Engineer: The target is a CheY subfamily protein from Methylococcaceae: MGTNNPKSASSNPGNTQMLGFRALIVDDYPPFQEMLASSLGTLTHIKEIDFADSGENAIEKAEATHYDLIFLDVMMPPGIDGYETCTRLRDNPAYKKTPIIMVSGNDSPFDEVKGVISGCTTYITKPIQIEPFLQLSNRVLNWLNSTKT

The starting minibinder is: NIEEEDLEKVMKLLKSFAKDIENIEDLEDLEEVAEKISEKTGVSYAIVNKLMIEIFREIQEKKGIPYISPR

Predicted complex (target, then binder):
């Protein structure tokens, strides 16, 4: 195994190198999904990126596959919005501590409060600027890496 | 800037609603509450929102939900 891809930590018991994380991007607009995925693909800690096009689809996928972090858009009509989606994910014990990053169009001054109440980990506003987005994403990934035993 | 007296007024009013806060079902009700608190106290809506963020963050952190500053 001469790769830098540590798929099996058990085969390298003394190796504390990077962990591969699986991300879920939840947004009903494919060009936005693709932009986020392209940006996240530059980060060495993310191994796999999946997509959901609604809050309901996100919950369904999160139940079928474990995600280490979730990027969650607020407005996804006609289905449930991102706040409701976040609340439902937090009711699942498997997602109690999972980073959920709310992505908002900044439509209301109260939107950050709603995100916190719904149980989000942090919040970012559209339009997304790539450098701040990557900086925030790296802070989340560093937190994940520090908390994983 | 937040004066200590204004902070105490806002916190008292928020705590009168916060008894039900862990079981809150309608976020629009809380948004209206924040507006009314701002109007009643004269504390800006932005500052009331910051205080609400701090309160709810503490509640969520007690539940084990992580918080990472967006900035």

Analyst: All structures and effects here are expected from a prediction model, and real binding may differ.

Engineer: Give me a call on P70A: keep, cut, or indifferent?

Analyst: Keep; predicted binding improves, so this becomes the working design. Pro70, in the binder's tail, only grazes the target. Ala70 forms a backbone hydrogen bond to the target's Arg139, perhaps because removing proline's ring frees the backbone.

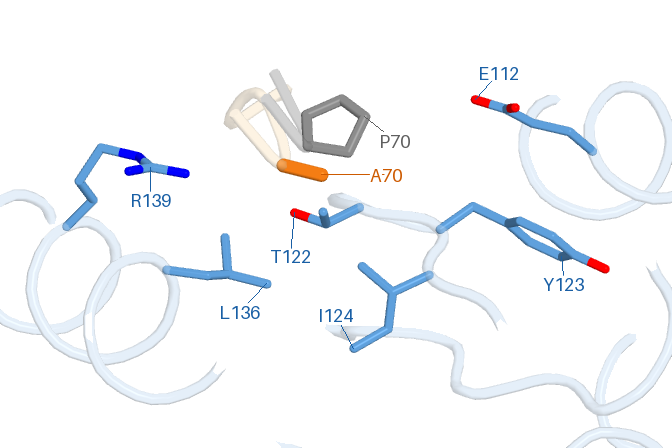
P70A near target Tyr123, Leu136 and Arg139, with the old side chain gray, the new orange and the target blue. In every panel, a dashed line is a polar contact in that particular model; only those that persist from model to model count as bonds in the text.

Engineer: Does D26G+I53V make it bind better?

Analyst: No, predicted binding stays about the same. Binder loop position 26 makes no steady contact either way. In the third helix, Val53 retains isoleucine's branched shape and its packing against target Glu112 and Val113.

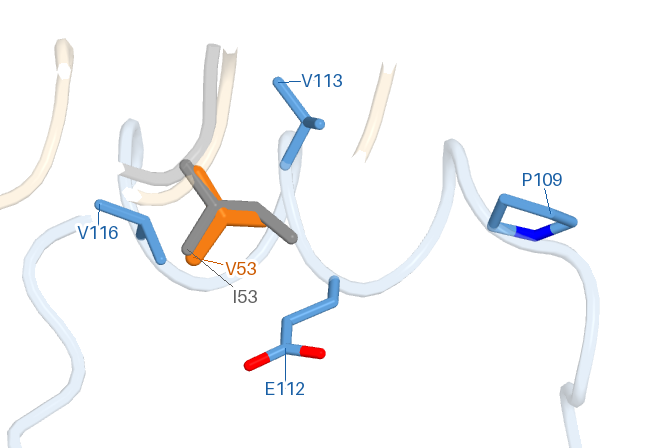
I53V beside target Glu112 and Val113.

Engineer: Will the target be bound less tightly after I53L+I65Q?

Analyst: Yes, much less tightly, the model predicts. Leu53 keeps the same partners. In the tail, Gln65 gains a hydrogen bond to target Arg90 but loses isoleucine's packing on target Gly119. Either mutation could be responsible.

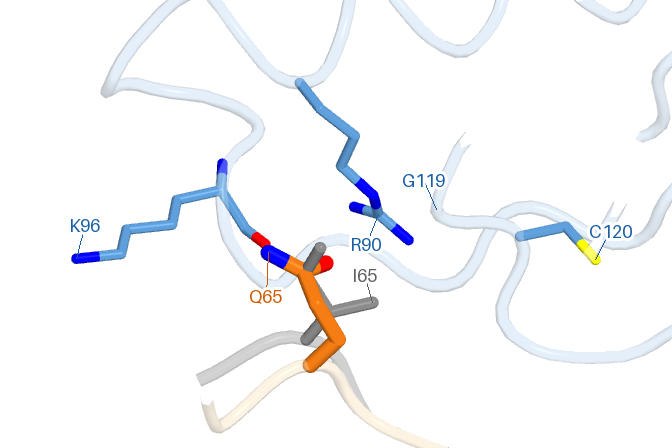
I65Q near target Arg90 and Gly119.

Engineer: Up, down, or flat: binding after L27Y+R71N?

Analyst: Flat, as modelled. In the second helix, Tyr27 keeps leucine's contacts with target Lys114 and Ile117 and adds Phe110. At the tail's tip, Asn71 loses the backbone hydrogen bond to target Arg139. Gain and loss may cancel.

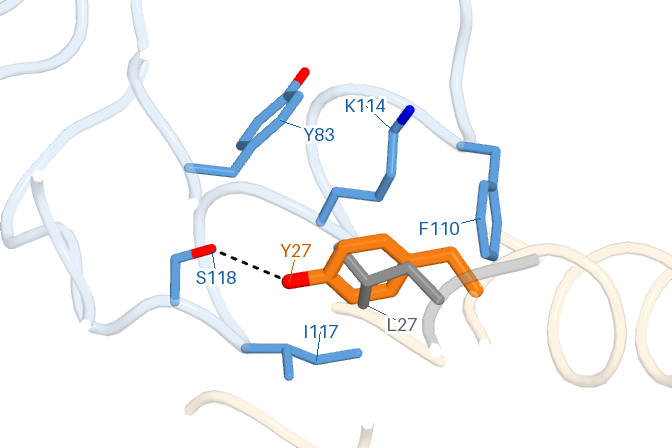
L27Y near target Phe110, Lys114 and Ile117.

Engineer: Keep or cut M52L+K63L?

Analyst: Indifferent; expected binding is flat. In the third helix, Leu52 covers target Val113 as methionine does, while Leu63 gives up a backbone hydrogen bond to target Lys96 at no evident net cost.

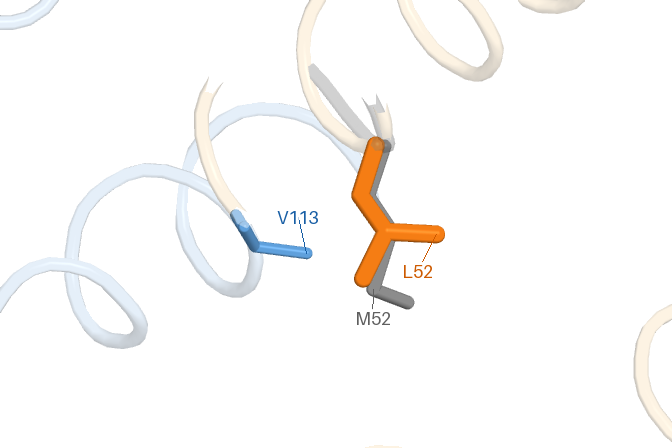
M52L beside target Val113.

Engineer: Does S69P improve binding?

Analyst: No, the prediction hardly moves. Proline preserves serine's backbone hydrogen bond from the tail to target Arg139, though binder Arg71 loses its own. The serine side chain looks dispensable.

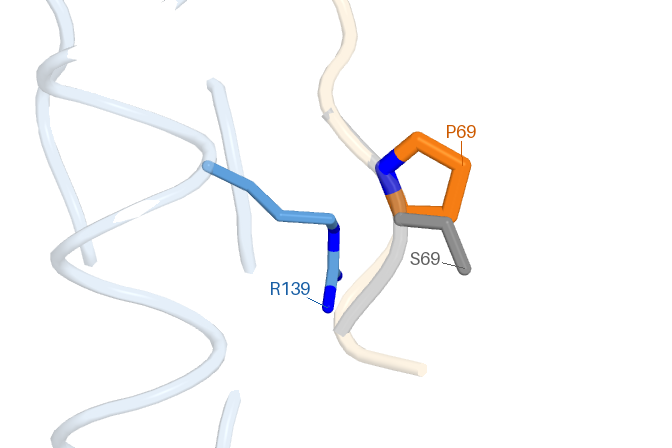
S69P beside target Arg139.

Engineer: Is the hold weaker after N49H?

Analyst: Yes, it is predicted to weaken. Asn49, in the third helix, rests against target Pro109, Phe110 and Val113. Histidine adds a hydrogen bond to the Pro109 backbone but loses Val113, suggesting that its larger ring fits less well.

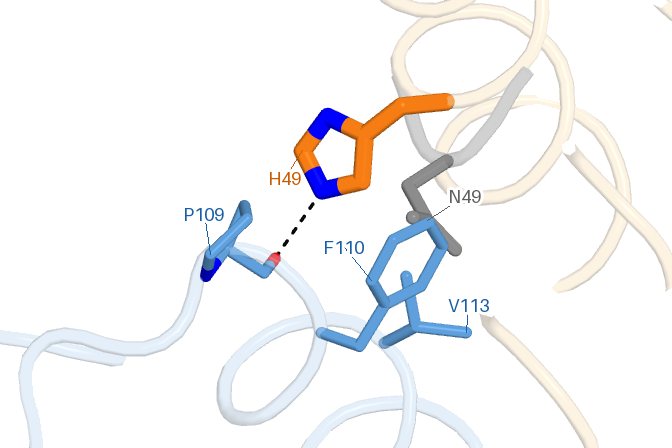
N49H near target Pro109, Phe110 and Val113.

Engineer: Which way does binding go with I24V+I53H?

Analyst: Far down in the prediction, with no reliable placement of the binder. Ile24 is a loop residue without steady contact, so I suspect polar His53, replacing isoleucine against target Glu112 and Val113. The pair leaves that unproven.

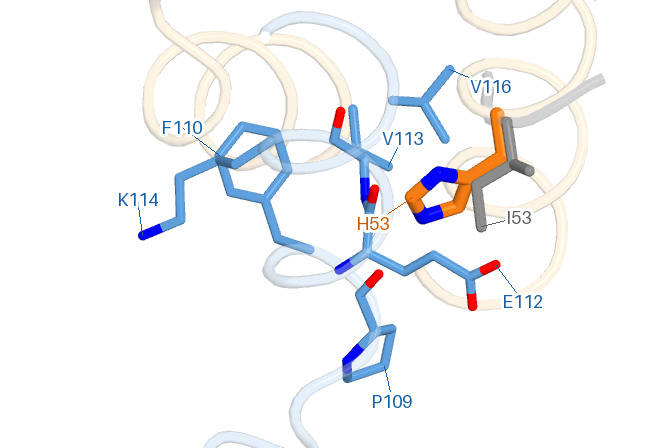
I53H laid onto the earlier design's pose, near target Glu112 and Val113.

Engineer: What's your call on A46I+I53D?

Analyst: Cut; predicted binding falls sharply, and again the binding position is uncertain. Binder Ala46 only brushes target Pro109. Asp53 would put a negative charge by target Glu112 and hydrophobic Val113, a plausible cause, though Ile46 may contribute.

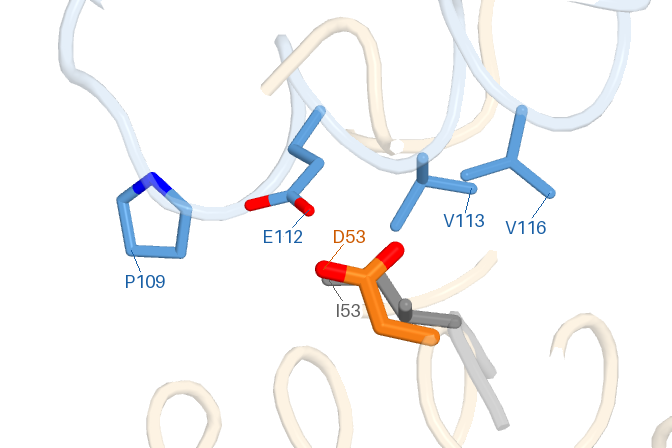
I53D laid onto the earlier design's pose, near target Glu112 and Val113.

Engineer: Does Y67H help?

Analyst: No, computed binding is about the same. Either ring at this tail position merely skims target Thr121, so little is at stake.

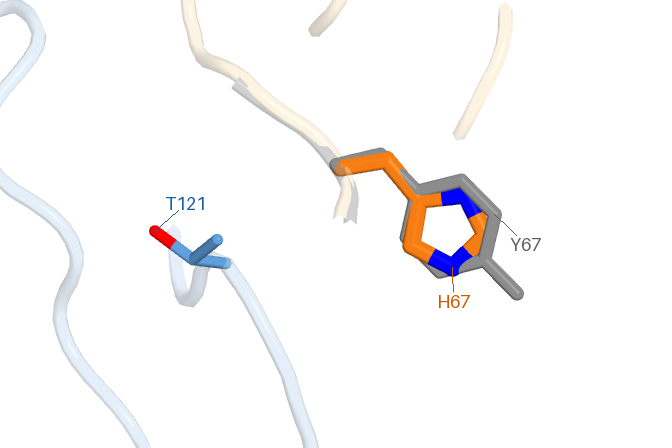
Y67H beside target Thr121.

Engineer: Will P66N loosen binding?

Analyst: Yes, according to the model. The tail's Pro66 nestles against target Lys97, Thr121 and Trp143, while asparagine retains only Trp143. Proline's rigid, nonpolar ring probably suits this spot.

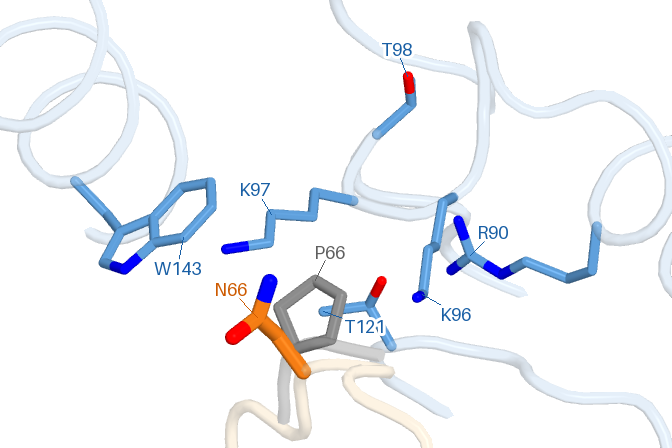
P66N near target Lys97, Thr121 and Trp143.

Engineer: Up, down, or flat for L30I+A70F?

Analyst: Predicted binding goes up, and both mutations join the working design. In the second helix, Ile30 keeps leucine's contacts with target Phe110 and Ile117. Phe70 keeps the backbone bond to target Arg139 and reaches a hydrophobic patch of Ile124, Pro132 and Leu136. That looks like the source of the gain, but this variant cannot separate the two mutations.

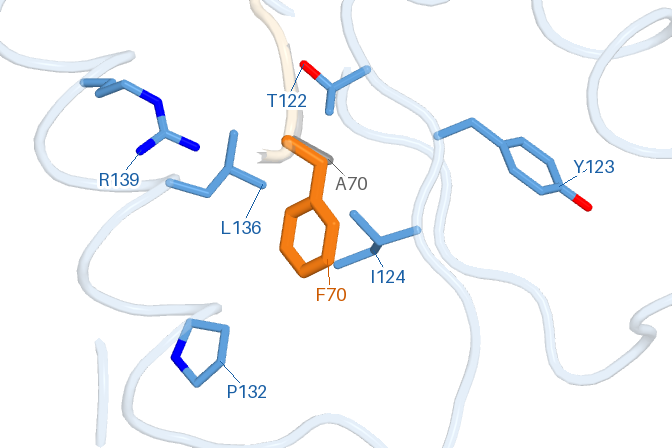
A70F near target Ile124, Pro132, Leu136 and Arg139.

Engineer: Would you keep F70M?

Analyst: Cut it; expected binding is far worse. Methionine still touches target Ile124 and Leu136 but trades Pro132 for Thr122. Binder Ala34 and Met52 also lose target Phe110. A flexible hydrophobic chain seems a poor substitute for the flat ring.

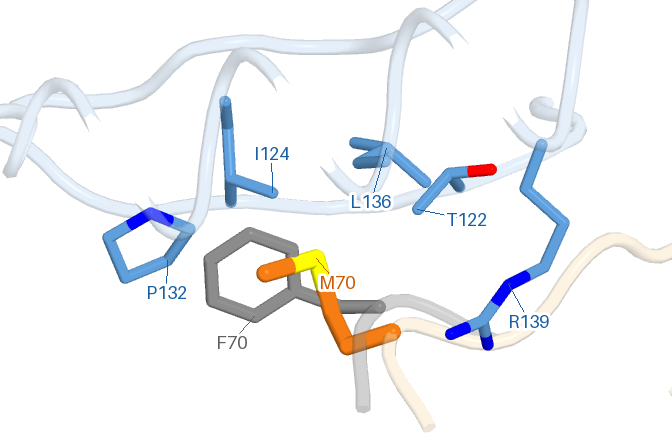
F70M near target Thr122, Ile124, Pro132 and Leu136.

Engineer: Does F56M bind the target better?

Analyst: No, much worse in the model. From the third helix, Phe56 spans target Val113, Val116 and Ile117. Methionine loses Val113, and binder Met52 slips off target Phe110. The broad ring likely supports packing across this helix face.

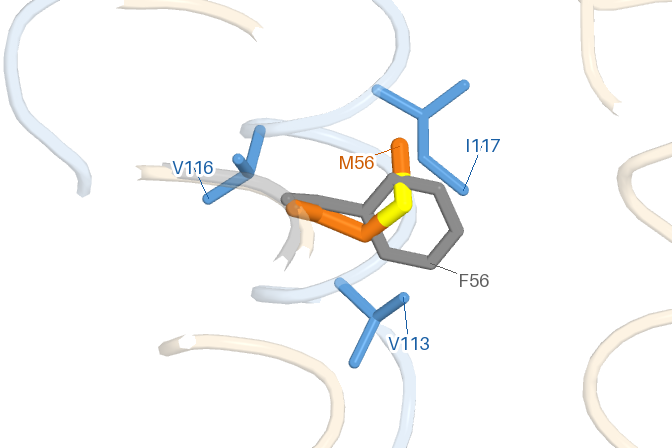
F56M beside target Val113, Val116 and Ile117.

Engineer: Is binding less tight after F70A?

Analyst: Yes, it is predicted to be weaker. The backbone bond to target Arg139 survives, but packing against Ile124, Pro132 and Leu136 disappears. With binder Ile30 still present, this isolates the benefit of Phe70. The contacts don't explain why methionine costs more than alanine.

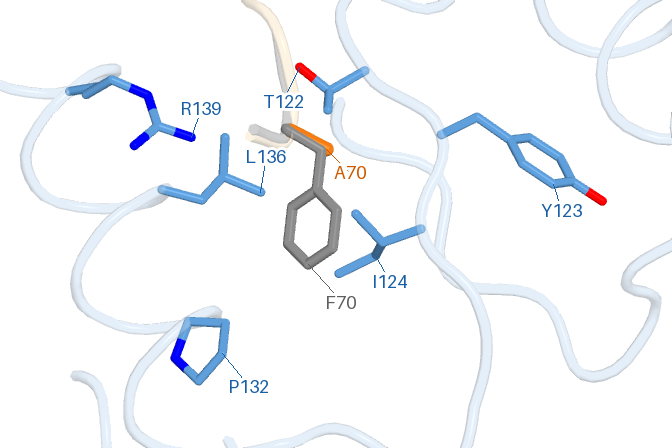
F70A near target Ile124, Pro132, Leu136 and Arg139.

Engineer: Where does E22D+N49H take binding?

Analyst: Steeply down, by prediction. Binder loop position 22 has no steady contact either way. His49 again bonds to the backbone of target Pro109 but loses Phe110, and binder Arg57 loses its hydrogen bond to the target's Cys120 backbone. Histidine is the likelier cause, given its effect alone.

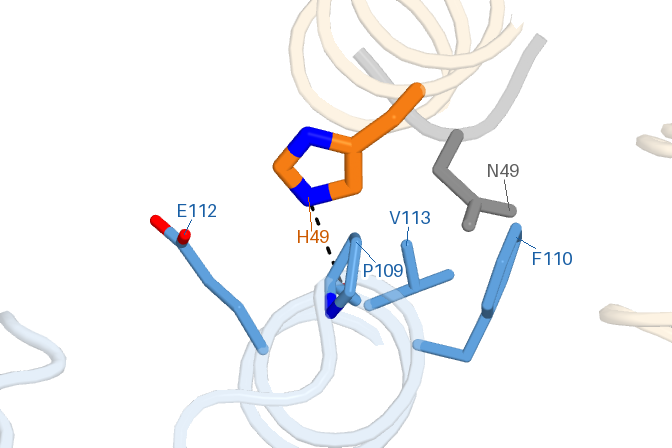
N49H near target Pro109 and Phe110.

Engineer: Keep, cut, or indifferent on L27E+I53F?

Analyst: Cut; modelled binding drops heavily. Charged Glu27 gives up leucine's packing against target Tyr83, Lys114 and Ile117. Bulky Phe53 shifts from target Val113 to Val116, which binder Arg57 stops touching. Both mutations could hurt.

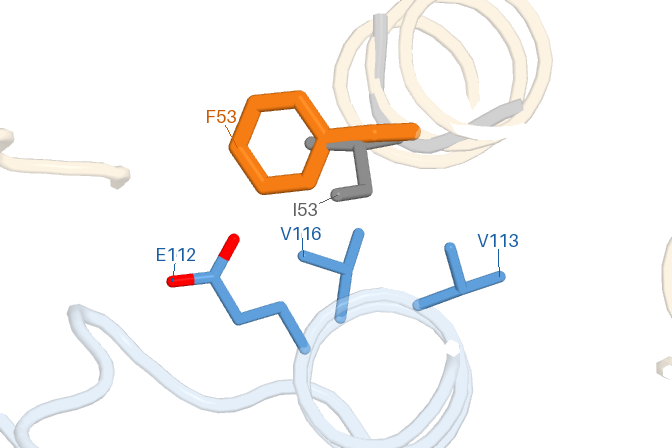
I53F near target Glu112, Val113 and Val116.

Engineer: Is D26G+N49H an improvement?

Analyst: No, predicted binding is far worse. Binder position 26 still makes no steady contact. His49 keeps target Pro109 and Phe110 and adds its hydrogen bond, while binder Ile24 loses target Ile117. The drop matches the other histidine variants in direction, but these contacts hardly explain its size.

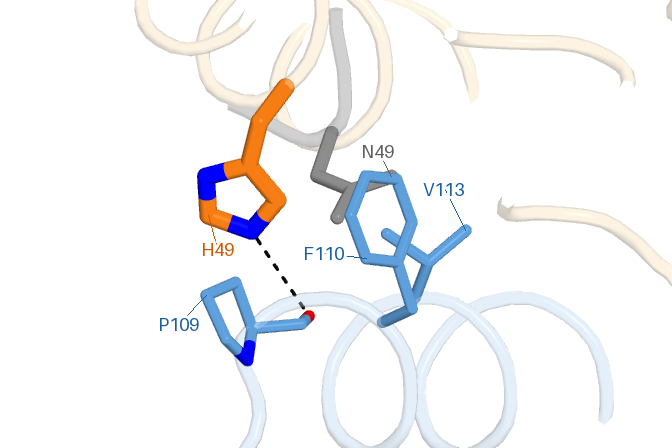
N49H near target Pro109, Phe110 and Val113.

Engineer: Does Y45I weaken binding?

Analyst: Yes, greatly, in the prediction. Tyr45, in the third helix, only grazes target Phe110. Isoleucine packs against it, but binder Ile30 and Met52 lose it, so the new contact may disrupt the surrounding fit.

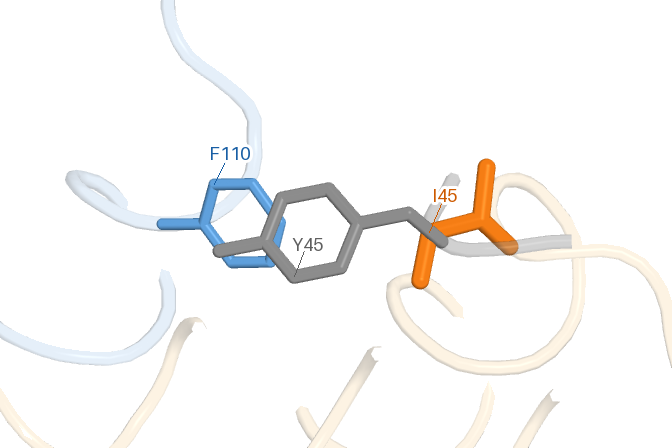
Y45I beside target Phe110.

Engineer: Which design is best overall?

Analyst: The working design, carrying L30I+P70F relative to the start. It is predicted to bind far better, with a confidently modelled interface. Its sequence is: NIEEEDLEKVMKLLKSFAKDIENIEDLEDIEEVAEKISEKTGVSYAIVNKLMIEIFREIQEKKGIPYISFR

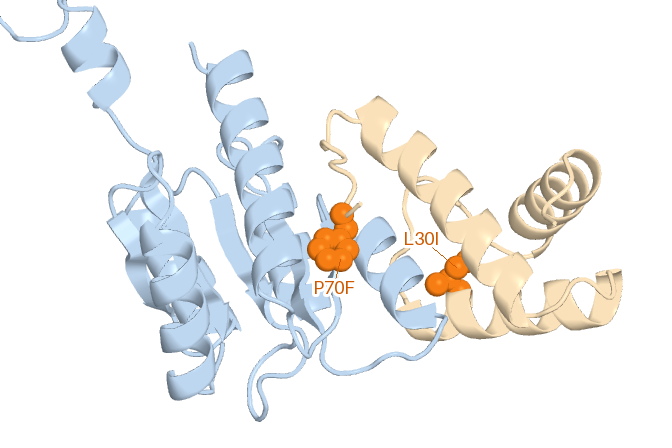
The final complex, with the target pale blue, the binder pale orange and side chains that differ from the start as orange spheres.

Engineer: What does this target want from a binder?

Analyst: The predictions favor hydrophobic cover over the target helix bearing Phe110, Val113, Val116 and Ile117. Binder Leu27, Ile30, Met52, Ile53 and Phe56 supply it, with Glu31 forming a salt bridge to target Lys114. Position 56 prefers the aromatic ring, 49 the compact asparagine and 45 tyrosine over isoleucine. Position 53 seems to want isoleucine or valine, although every substitution there comes paired with another.

They also favor a tail lying along the target's surface. Binder Ile65 meets target Arg90 and Gly119, rigid Pro66 and hydrophobic Ile68 sit against Trp143, and the backbone bonds to Thr121, Thr122 and Arg139. Phe70 covers target Ile124, Pro132 and Leu136. Binder positions 67 and 69 look more forgiving.

The predictions argue against histidine at 49, asparagine at 66, methionine at 56 or 70 and, less certainly, charged, polar or bulky residues at 53. They also discourage trading close packing for an extra hydrogen bond.